Engineer: A lone tryptophan sits in this largely nonpolar site on the Coenzyme Q-binding protein COQ10 START domain-containing protein from Pentapetalae.

The target sequence is MSVFVAPSSCKSLLVSGKPWNHKAVVLPPRLQCGFTFSCQTKPKPLMIIAQMANPSTYSSRISTDVPLYELPGATFDQYLEDKPRVFRAIFPDKQRSQQLSEEEWRINMLPIDFLFQTVKPVIDMRVRCKSQGIEYPPEVPNDITKVVELEIIRWELQGLDDVLKPSQFSLGVKGILYPDRRGPRTRLTGTLQINMSFILPAAVSLIPEEVRREVAESVLRRLMENMKSKVNGSLLADYSSFKREKSIR

The starting 68-residue minibinder is SSSAEKLVKLSVALFSFFIGIILKILASFFNSIGDGDDDEEAEEDLERFLPKKTSKLEEYLQKKRKKQ

Backbone model:
């Protein structure tokens, strides 16, 4: 029977200081000791900053509506039935994604350099295809024949633990797309919603909440407008290929 | 006073830092979408947009502080 004992003094150090007298204690990298008998002895100091009591929550939702040109033998409903194809049209880099189940994919995103730290984002996306009004989101009309939903269901930011604890931060991204045939012309209709929450340092409260919200949500909207264009472009390009495949003589 | 000016600067800097982290994460997610040959320009635009917004925010708060 083996007992794993972490060396004494191996702990995440807290660095106390006023917000402006940022005391830089050397924050040594630390390799987590799972089942090994050796441990890095250089814990990273963390800056302790007084925090607000409640999370600050910011969200934005945008809609998209673009022309959709279908063929009778190659409807968009038929295209959406192939969830792996739809996922790959949106996230084409096979080297960075892995299907985990019938409805879930893991995406290993490129590392982000942030100040003096490197962060490796990993997200799990769920893709669901719903039909015939069954369990549709409330915003989707019941006479729509098929809906695809894409949602981040788990995420991890490897390398950011010393700056943001998981309990201090949450992120949600949900996209909905469907063919809308109720008008004179068929449309690809959808919504994108992003929600984020984090506990901010108390010093941030000098900024009125309404002003913080305006700034944060304007930044979200700008990014989201770019996202919607990119998703629609990628899907429609692949749908054009799908139509060609089905119309081969 | 100088102390109050520095507190406003700190407050804006902390807010900008946290929003900046999220923006970089979302921008990385954006770059995973589609064939992103030309999407570094969109990321650079967002990296310029946030400082513009926070600079205007600081200016607003400093003016409000001076007027009492």
């Amino acid at each position: 029977m083996s007992v794993f004992v972490a060396p004494s003094s191996c702990k995440s150090l807290l660095v106390s200081g006023k917000p402006w007298n940022h005391k830089a204690v050397v924050l040594p990298p630390r390799l987590q000791c799972g089942f090994t008998f050796s441990c890095q002895t250089k814990p990273k100091p963390l800056m302790i900053i007084a925090q607000m009591a409640n999370p600050s929550t910011y969200s934005s939702r945008i809609s998209t509506d673009v022309p959709l040109y279908e063929l009778p033998g190659a409807t968009f409903d038929q295209y959406l039935e192939d969830k792996p194809r739809v996922f790959r049209a949106i996230f084409p880099d096979k080297q960075r994604s892995q299907q985990l189940s019938e409805e879930e994919w893991r995406i290993n995103m490129l590392p982000i350099d942030f100040l003096f730290q490197t962060v490796k984002p990993v997200i799990d996306m769920r893709v669901r295809c719903k039909s015939q009004g069954i369990e549709y989101p409330p915003e989707v009309p019941n006479d729509i024949t098929k809906v695809v939903e894409l949602e981040i269901i788990r995420w991890e930011l490897q390398g950011l633990d010393d700056v943001l604890k998981p309990s201090q931060f949450s992120l949600g991204v949900k996209g909905i797309l469907y063919p809308d045939r109720r008008g004179p012309r068929t449309r690809l209709t959808g919504t994108l919603q992003i929600n984020m929450s984090f506990i901010l340092p108390a010093a941030v409260s000098l900024i009125p909440e309404e002003v913080r919200r305006e700034v944060a949500e304007s930044v979200l909207r700008r990014l989201m407008e770019n996202m919607k264009s990119k998703v629609n472009g990628s899907l429609l390009a692949d749908y054009s290929s799908f139509k060609r495949e089905k119309s081969i003589r | 006073s100088s102390s109050a000016e520095k507190l406003v600067k700190l407050s804006v800097a902390l807010f900008s830092f946290f929003i900046g982290i999220i923006l970089k994460i979302l921008a990385s997610f954006f770059n995973s979408i589609g064939d992103g040959d030309d999407d570094e320009e969109a990321e650079e635009d967002l990296e310029r947009f946030l400082p513009k917004k926070t600079s205007k925010l600081e200016e607003y708060l400093q003016k409000k502080r001076k007027k009492q």

Analyst: Every structure and binding outcome here is computed, not measured. Mutations belong to the two-helix binder, and their contact partners to the target. Each design builds on the baseline, the best so far.

Engineer: In helix 1, Ile22 touches target Phe169, Met196 and Phe198. Pro51, in helix 2, has no steady partner. What's the verdict on I22M with P51D?

Analyst: Favourable: predicted binding improves greatly, making this the baseline. Met22 keeps Met196 and Phe198, while binder Leu50 gains Val219 and binder Lys53 forms a salt bridge with Glu214. Flexible methionine may fit better, or removing proline may settle helix 2.

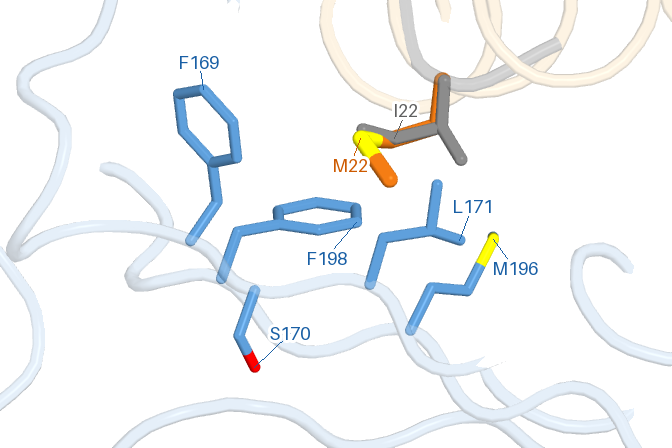
I22M (old side chain gray, new orange) beside target Phe169, Met196 and Phe198 (blue). In every panel, a dashed line is a polar contact in that particular model; the description keeps to bonds found in a majority of the models.

Engineer: Phe30, late in helix 1, contacts target Leu223, Asn226, Met227 and Lys230. Is F30Q bad news alongside L50A and K53E, which replace those partners of Val219 and Glu214?

Analyst: Neither good nor bad, by prediction, so the baseline stays. Gln30 keeps Asn226, Met227 and a backbone hydrogen bond to Lys230, and Ala50 still reaches Val219. The lost salt bridge appears dispensable.

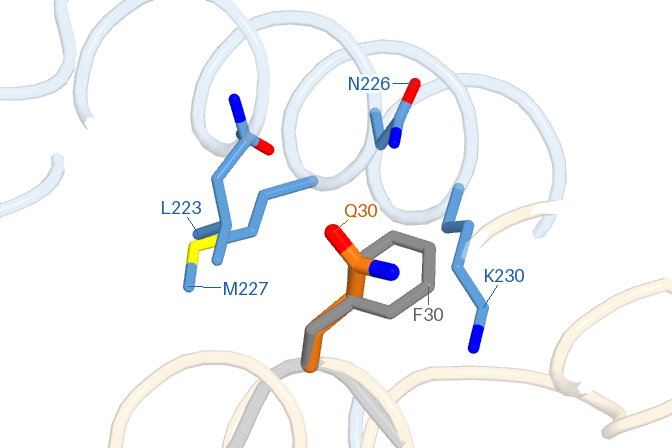
F30Q beside target Leu223, Asn226, Met227 and Lys230.

Engineer: Ser11, in helix 1, touches target Leu206 and hydrogen-bonds to Ala203's backbone; Met22 meets Met196 and Phe198. Would one anticipate weaker binding from S11D with M22I?

Analyst: Yes, far weaker binding is predicted. The pose shifts, Asp11 trades serine's contacts for Ile207, and Ile22 regains Phe169. Aspartate cannot donate serine's hydrogen bond, a plausible cost, though reverting position 22 may contribute.

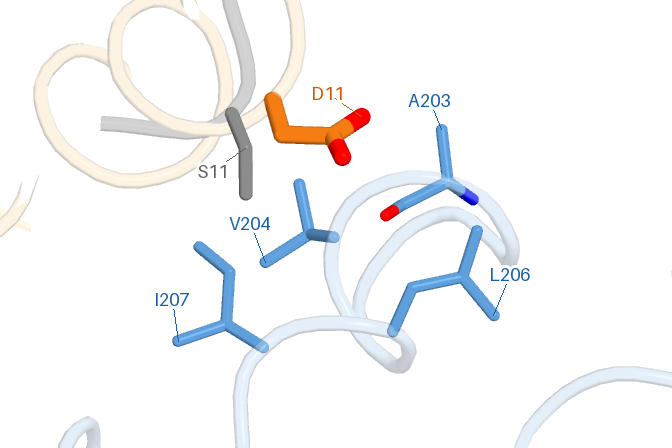
S11D near target Ala203, Leu206 and Ile207.

Engineer: Along helix 2, Phe49 touches target Ser218, Val219 and Arg222, Leu50 touches Val219, and Leu61 touches Ile207. What happens with F49Y, L50A and L61A?

Analyst: Predicted binding decreases. Tyr49 and Ala50 keep those partners, but Ala61 loses Ile207. Trimming two leucines may leave nonpolar surface poorly covered, although no mutation is isolated.

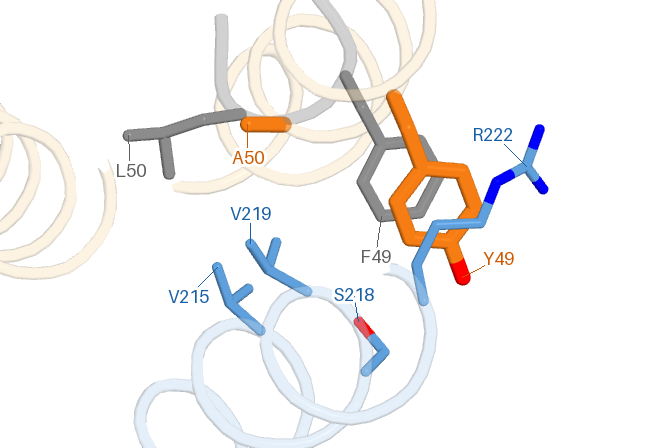
F49Y and L50A facing target Ser218, Val219 and Arg222.

Engineer: Midway along helix 1, Ile19 meets target Phe198, and Ile21 meets Phe114 and Leu164. Arg48, in helix 2, has no steady contact. Would I19F, I21S and R48D make it bind differently?

Analyst: Yes, more strongly by prediction, and this becomes the baseline. Phe19 reaches Met196, Phe198, Ala216, Val219 and Leu220, apparently filling nonpolar space between strand and helix. Ser21 keeps Phe114 and hydrogen-bonds to Leu115's backbone, while Asp48 stays unengaged. The credit belongs to the combination.

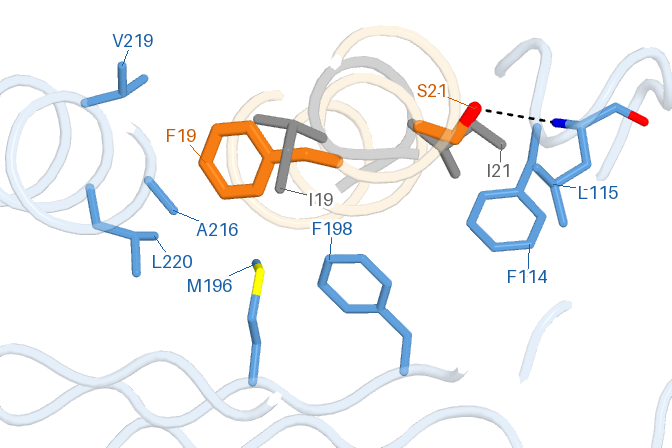
I19F and I21S among target Phe114, Leu115, Met196, Phe198 and Val219.

Engineer: Met22 now touches target Phe114, Phe169, Met196 and Phe198; Phe30 still spans Leu223 to Lys230. What is the predicted effect of M22L with F30Q?

Analyst: None. Leu22 keeps the phenylalanines but loses Met196, and Gln30 hydrogen-bonds to Asn226 and Met227's backbone. Polar bonds may offset lost packing.

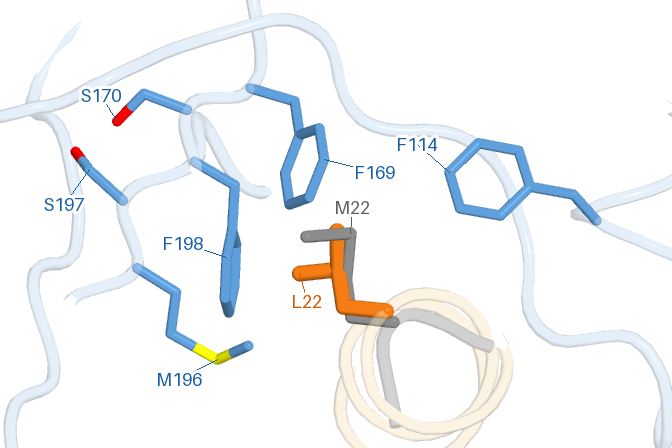
M22L among target Phe114, Phe169, Met196 and Phe198.

Engineer: Phe30 and Phe49 lie against one target helix, around Met227 and Val219 respectively. What's the verdict on F30M with F49N?

Analyst: Neutral: predicted binding is about unchanged. Met30 loses Leu223 and Asn49 keeps only Arg222, which gains a salt bridge from binder Asp45. Neither ring seems essential.

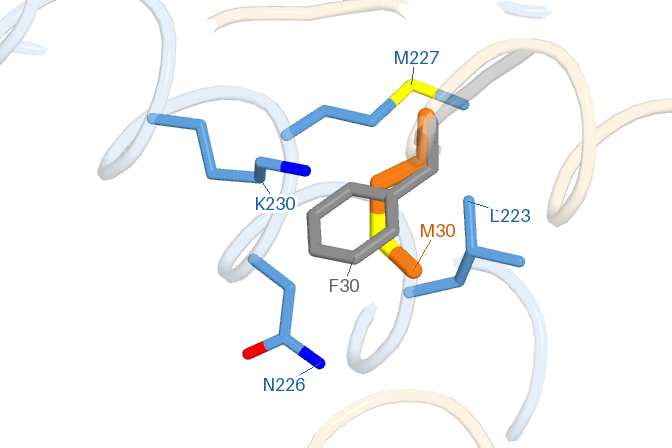
F30M beside target Leu223, Asn226, Met227 and Lys230.

Engineer: In helix 1, Phe15 contacts target Val204, Ile207, Arg212 and Val215, and Ile25 contacts Phe114, Leu157 and that tryptophan, Trp155. Is F15G with I25P bad news?

Analyst: Yes, very bad news for predicted binding, and the binder can no longer be placed reliably. Glycine removes a large nonpolar side chain, and both substitutions tend to destabilize helices, so packing and fold may suffer together.

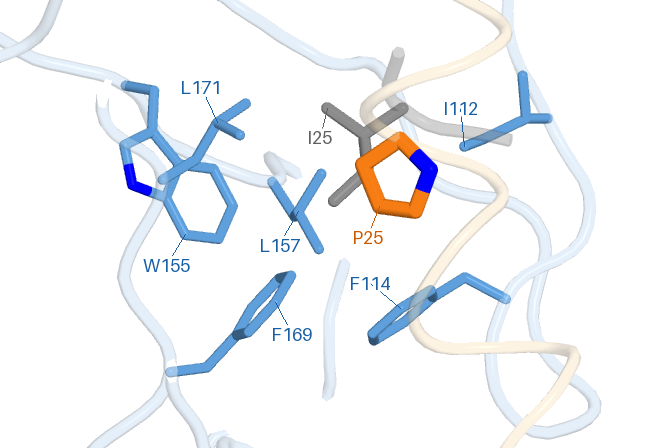
I25P near target Phe114, Trp155 and Leu157.

Engineer: Phe17, in helix 1, rests on target Leu115 and Phe116, while Asp35, in the binder's loop, grazes Pro92 and Lys230. Would one anticipate weaker binding from F17I with D35S?

Analyst: No, comparable binding is expected. Ile17 keeps Phe116, and Ser35's backbone hydrogen-bonds to Lys230. A smaller nonpolar residue may suffice at 17.

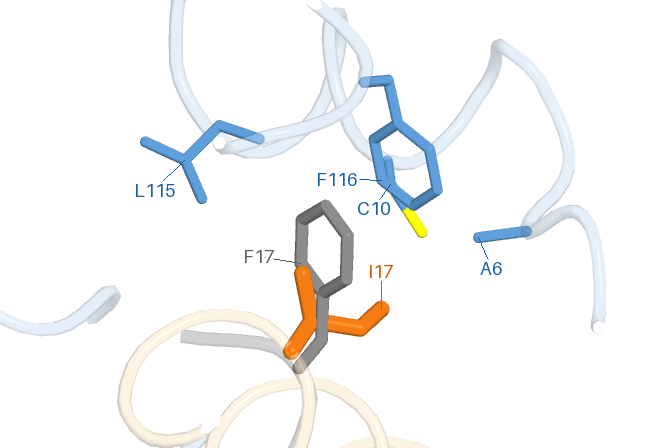
F17I beside target Leu115 and Phe116.

Engineer: Late in helix 1, Ser28 touches target Met109, and Phe29 touches Phe91, Met109, Ile123, Met125 and Ile152. What happens with S28A and F29M?

Analyst: Predicted binding stays put. Ala28 keeps Met109, while Met29 meets Met109, Ile152, Val173 and Met227. Methionine probably adapts to the same greasy pocket.

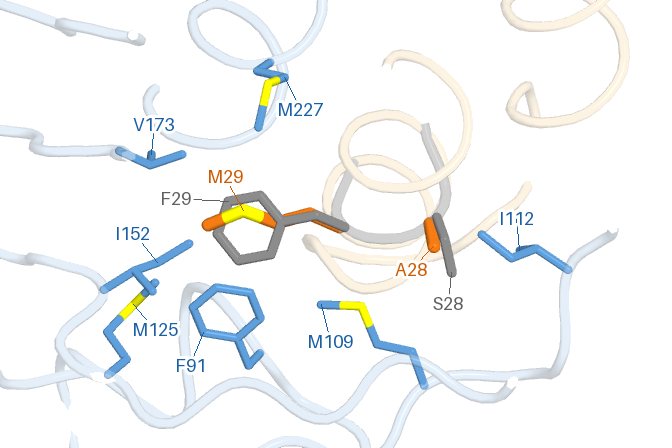
F29M and S28A near target Phe91, Met109, Ile152 and Met227.

Engineer: Phe18 lies against target Leu115, Phe198, Leu200 and Pro201, and its neighbour Phe19 sits between Phe198 and the helix bearing Ala216. Would F18M with F19N make it bind differently?

Analyst: Yes, far more weakly, as modelled. The binder moves, Met18 keeps only Phe198 and Leu200, and Asn19 merely brushes Phe198 and Ala216. Hydrogen bonds to target Asp113 and Leu115 disappear. Losing both rings while putting an amide in nonpolar surroundings is the likely cost.

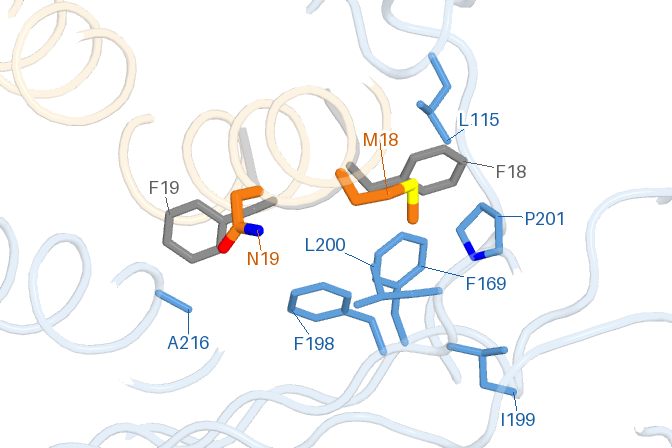
F18M and F19N near target Leu115, Phe198, Leu200 and Ala216.

Engineer: Phe19 occupies that same pocket, and Ile33, in the loop, touches target Ile90, Phe91, Lys230 and Val231. What is predicted for F19Y with I33A?

Analyst: Decline. Tyr19 hydrogen-bonds to Ala216's backbone but loses Leu220, and Ala33 retains only Phe91. Burying a hydroxyl, shrinking the loop's side chain, or both could be responsible.

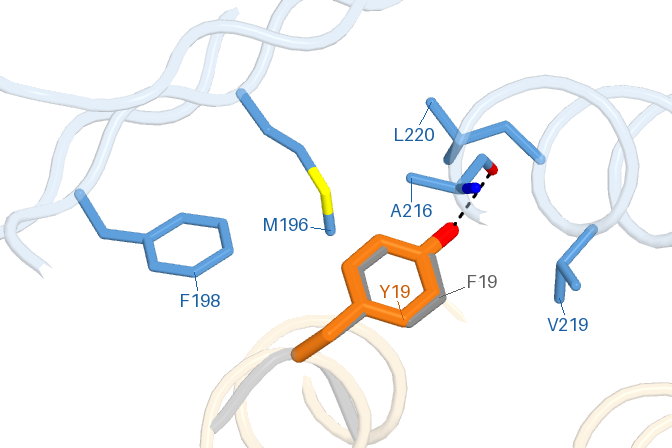
F19Y among target Met196, Phe198, Ala216 and Leu220.

Engineer: Met22 sits in the target's cluster of Phe114, Phe169, Met196 and Phe198, and Ser28 touches Met109. What's the verdict on M22I with S28D?

Analyst: Unfavourable, with weaker predicted binding. Ile22 keeps the same partners, but binder Phe18 loses Phe198, binder Phe19 loses Met196, and Asp28 moves to Ile112. Isoleucine's branching may disturb its neighbours, or the charge may suit this nonpolar patch poorly.

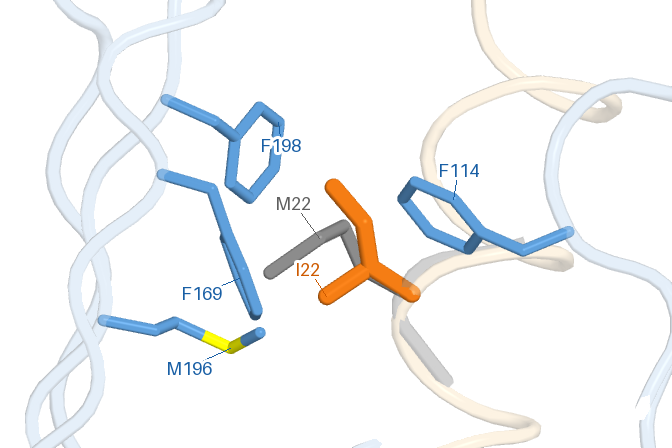
M22I, with the old binder overlaid on the new pose, beside target Phe114, Phe169, Met196 and Phe198.

Engineer: Asn31, late in helix 1, grazes target Lys230; Leu57, in helix 2, contacts Ile207, Val211 and Val215. Is N31K with L57V bad news?

Analyst: No, it's good news for predicted binding, and both join the baseline. Lys31 still only grazes Lys230 and Val57 loses Val215, so local contacts don't explain it. Subtle repacking might, as binder Val12, Phe15 and Ile33 gain Ile207, Leu200 and Met227 respectively.

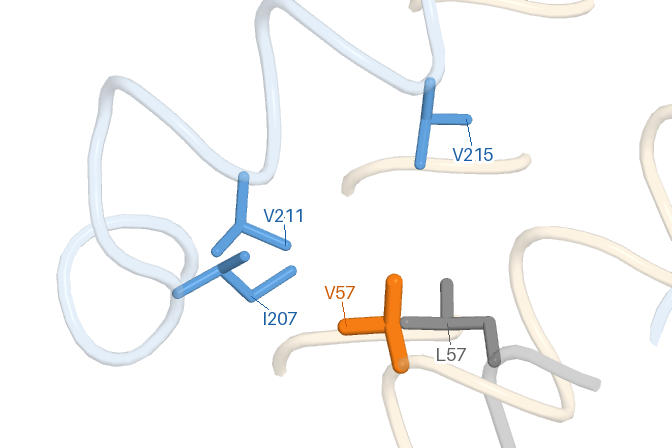
L57V beside target Ile207, Val211 and Val215.

Engineer: Phe19 now contacts target Met196, Phe198, Ala216 and Val219, and Ala42, in helix 2, skims Asn226. Would one anticipate weaker binding from F19Y with A42G?

Analyst: Yes, weaker binding is expected. Tyr19 adds target Tyr58 and a hydrogen bond to Ala216's backbone, while Gly42 has no lasting contact. The bond may not repay burying the hydroxyl, and glycine may loosen the helix.

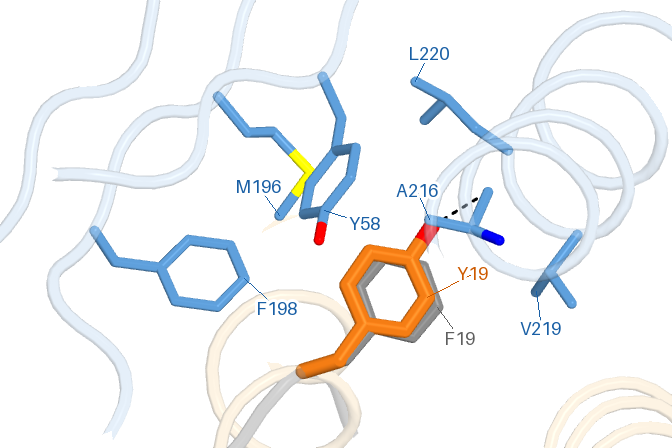
F19Y among target Tyr58, Phe198, Ala216 and Val219.

Engineer: Leu10, in helix 1, has no steady partner, Ser28 touches target Met109, and Phe30 spans Leu223 to Lys230. What happens with L10E, S28Q and F30Y?

Analyst: Predicted binding holds about level. Glu10 stays unengaged, Gln28 adds Leu110 and Ile112, and Tyr30 keeps phenylalanine's partners. These positions seem to have room for some polar groups.

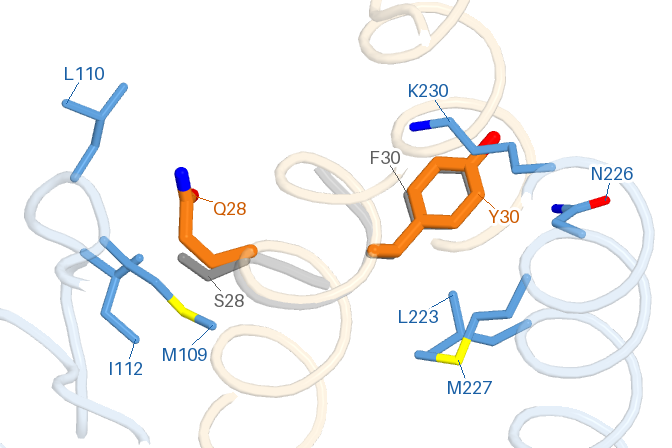
F30Y and S28Q near target Met109, Ile112, Asn226 and Lys230.

Engineer: Which design is best overall?

Analyst: The one carrying I19F, I21S, I22M, N31K, R48D, P51D and L57V. Its interface is confidently modelled, and it is predicted to bind far better than the start.

Its sequence is SSSAEKLVKLSVALFSFFFGSMLKILASFFKSIGDGDDDEEAEEDLEDFLDKKTSKVEEYLQKKRKKQ

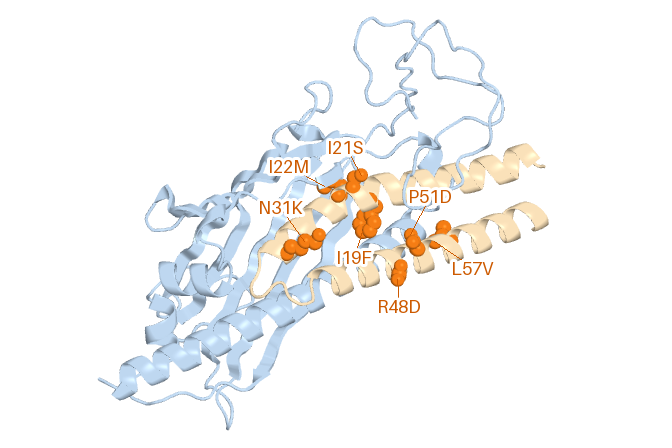
The final complex, with the target pale blue, the binder pale orange and changed side chains as orange spheres.

Engineer: What does this target want from a binder?

Analyst: Mutations came in groups, so individual roles are inferred. The predictions favor an unbroken first helix with a bulky nonpolar face: phenylalanines at 15, 18 and 19 around target Phe198 and Leu200, methionine or leucine at 22, and isoleucine at 25 against Trp155. Serines at 11 and 21 bond to the target's backbone, while binder Ile33, Val57 and Leu61 extend the nonpolar cover. Binder positions 17, 29, 30 and 49 can do without rings.

The predictions disfavor asparagine or tyrosine at 19, aspartate at 11 or 28, isoleucine at 22, alanine at 33 or 61, and new glycines or prolines within the helices.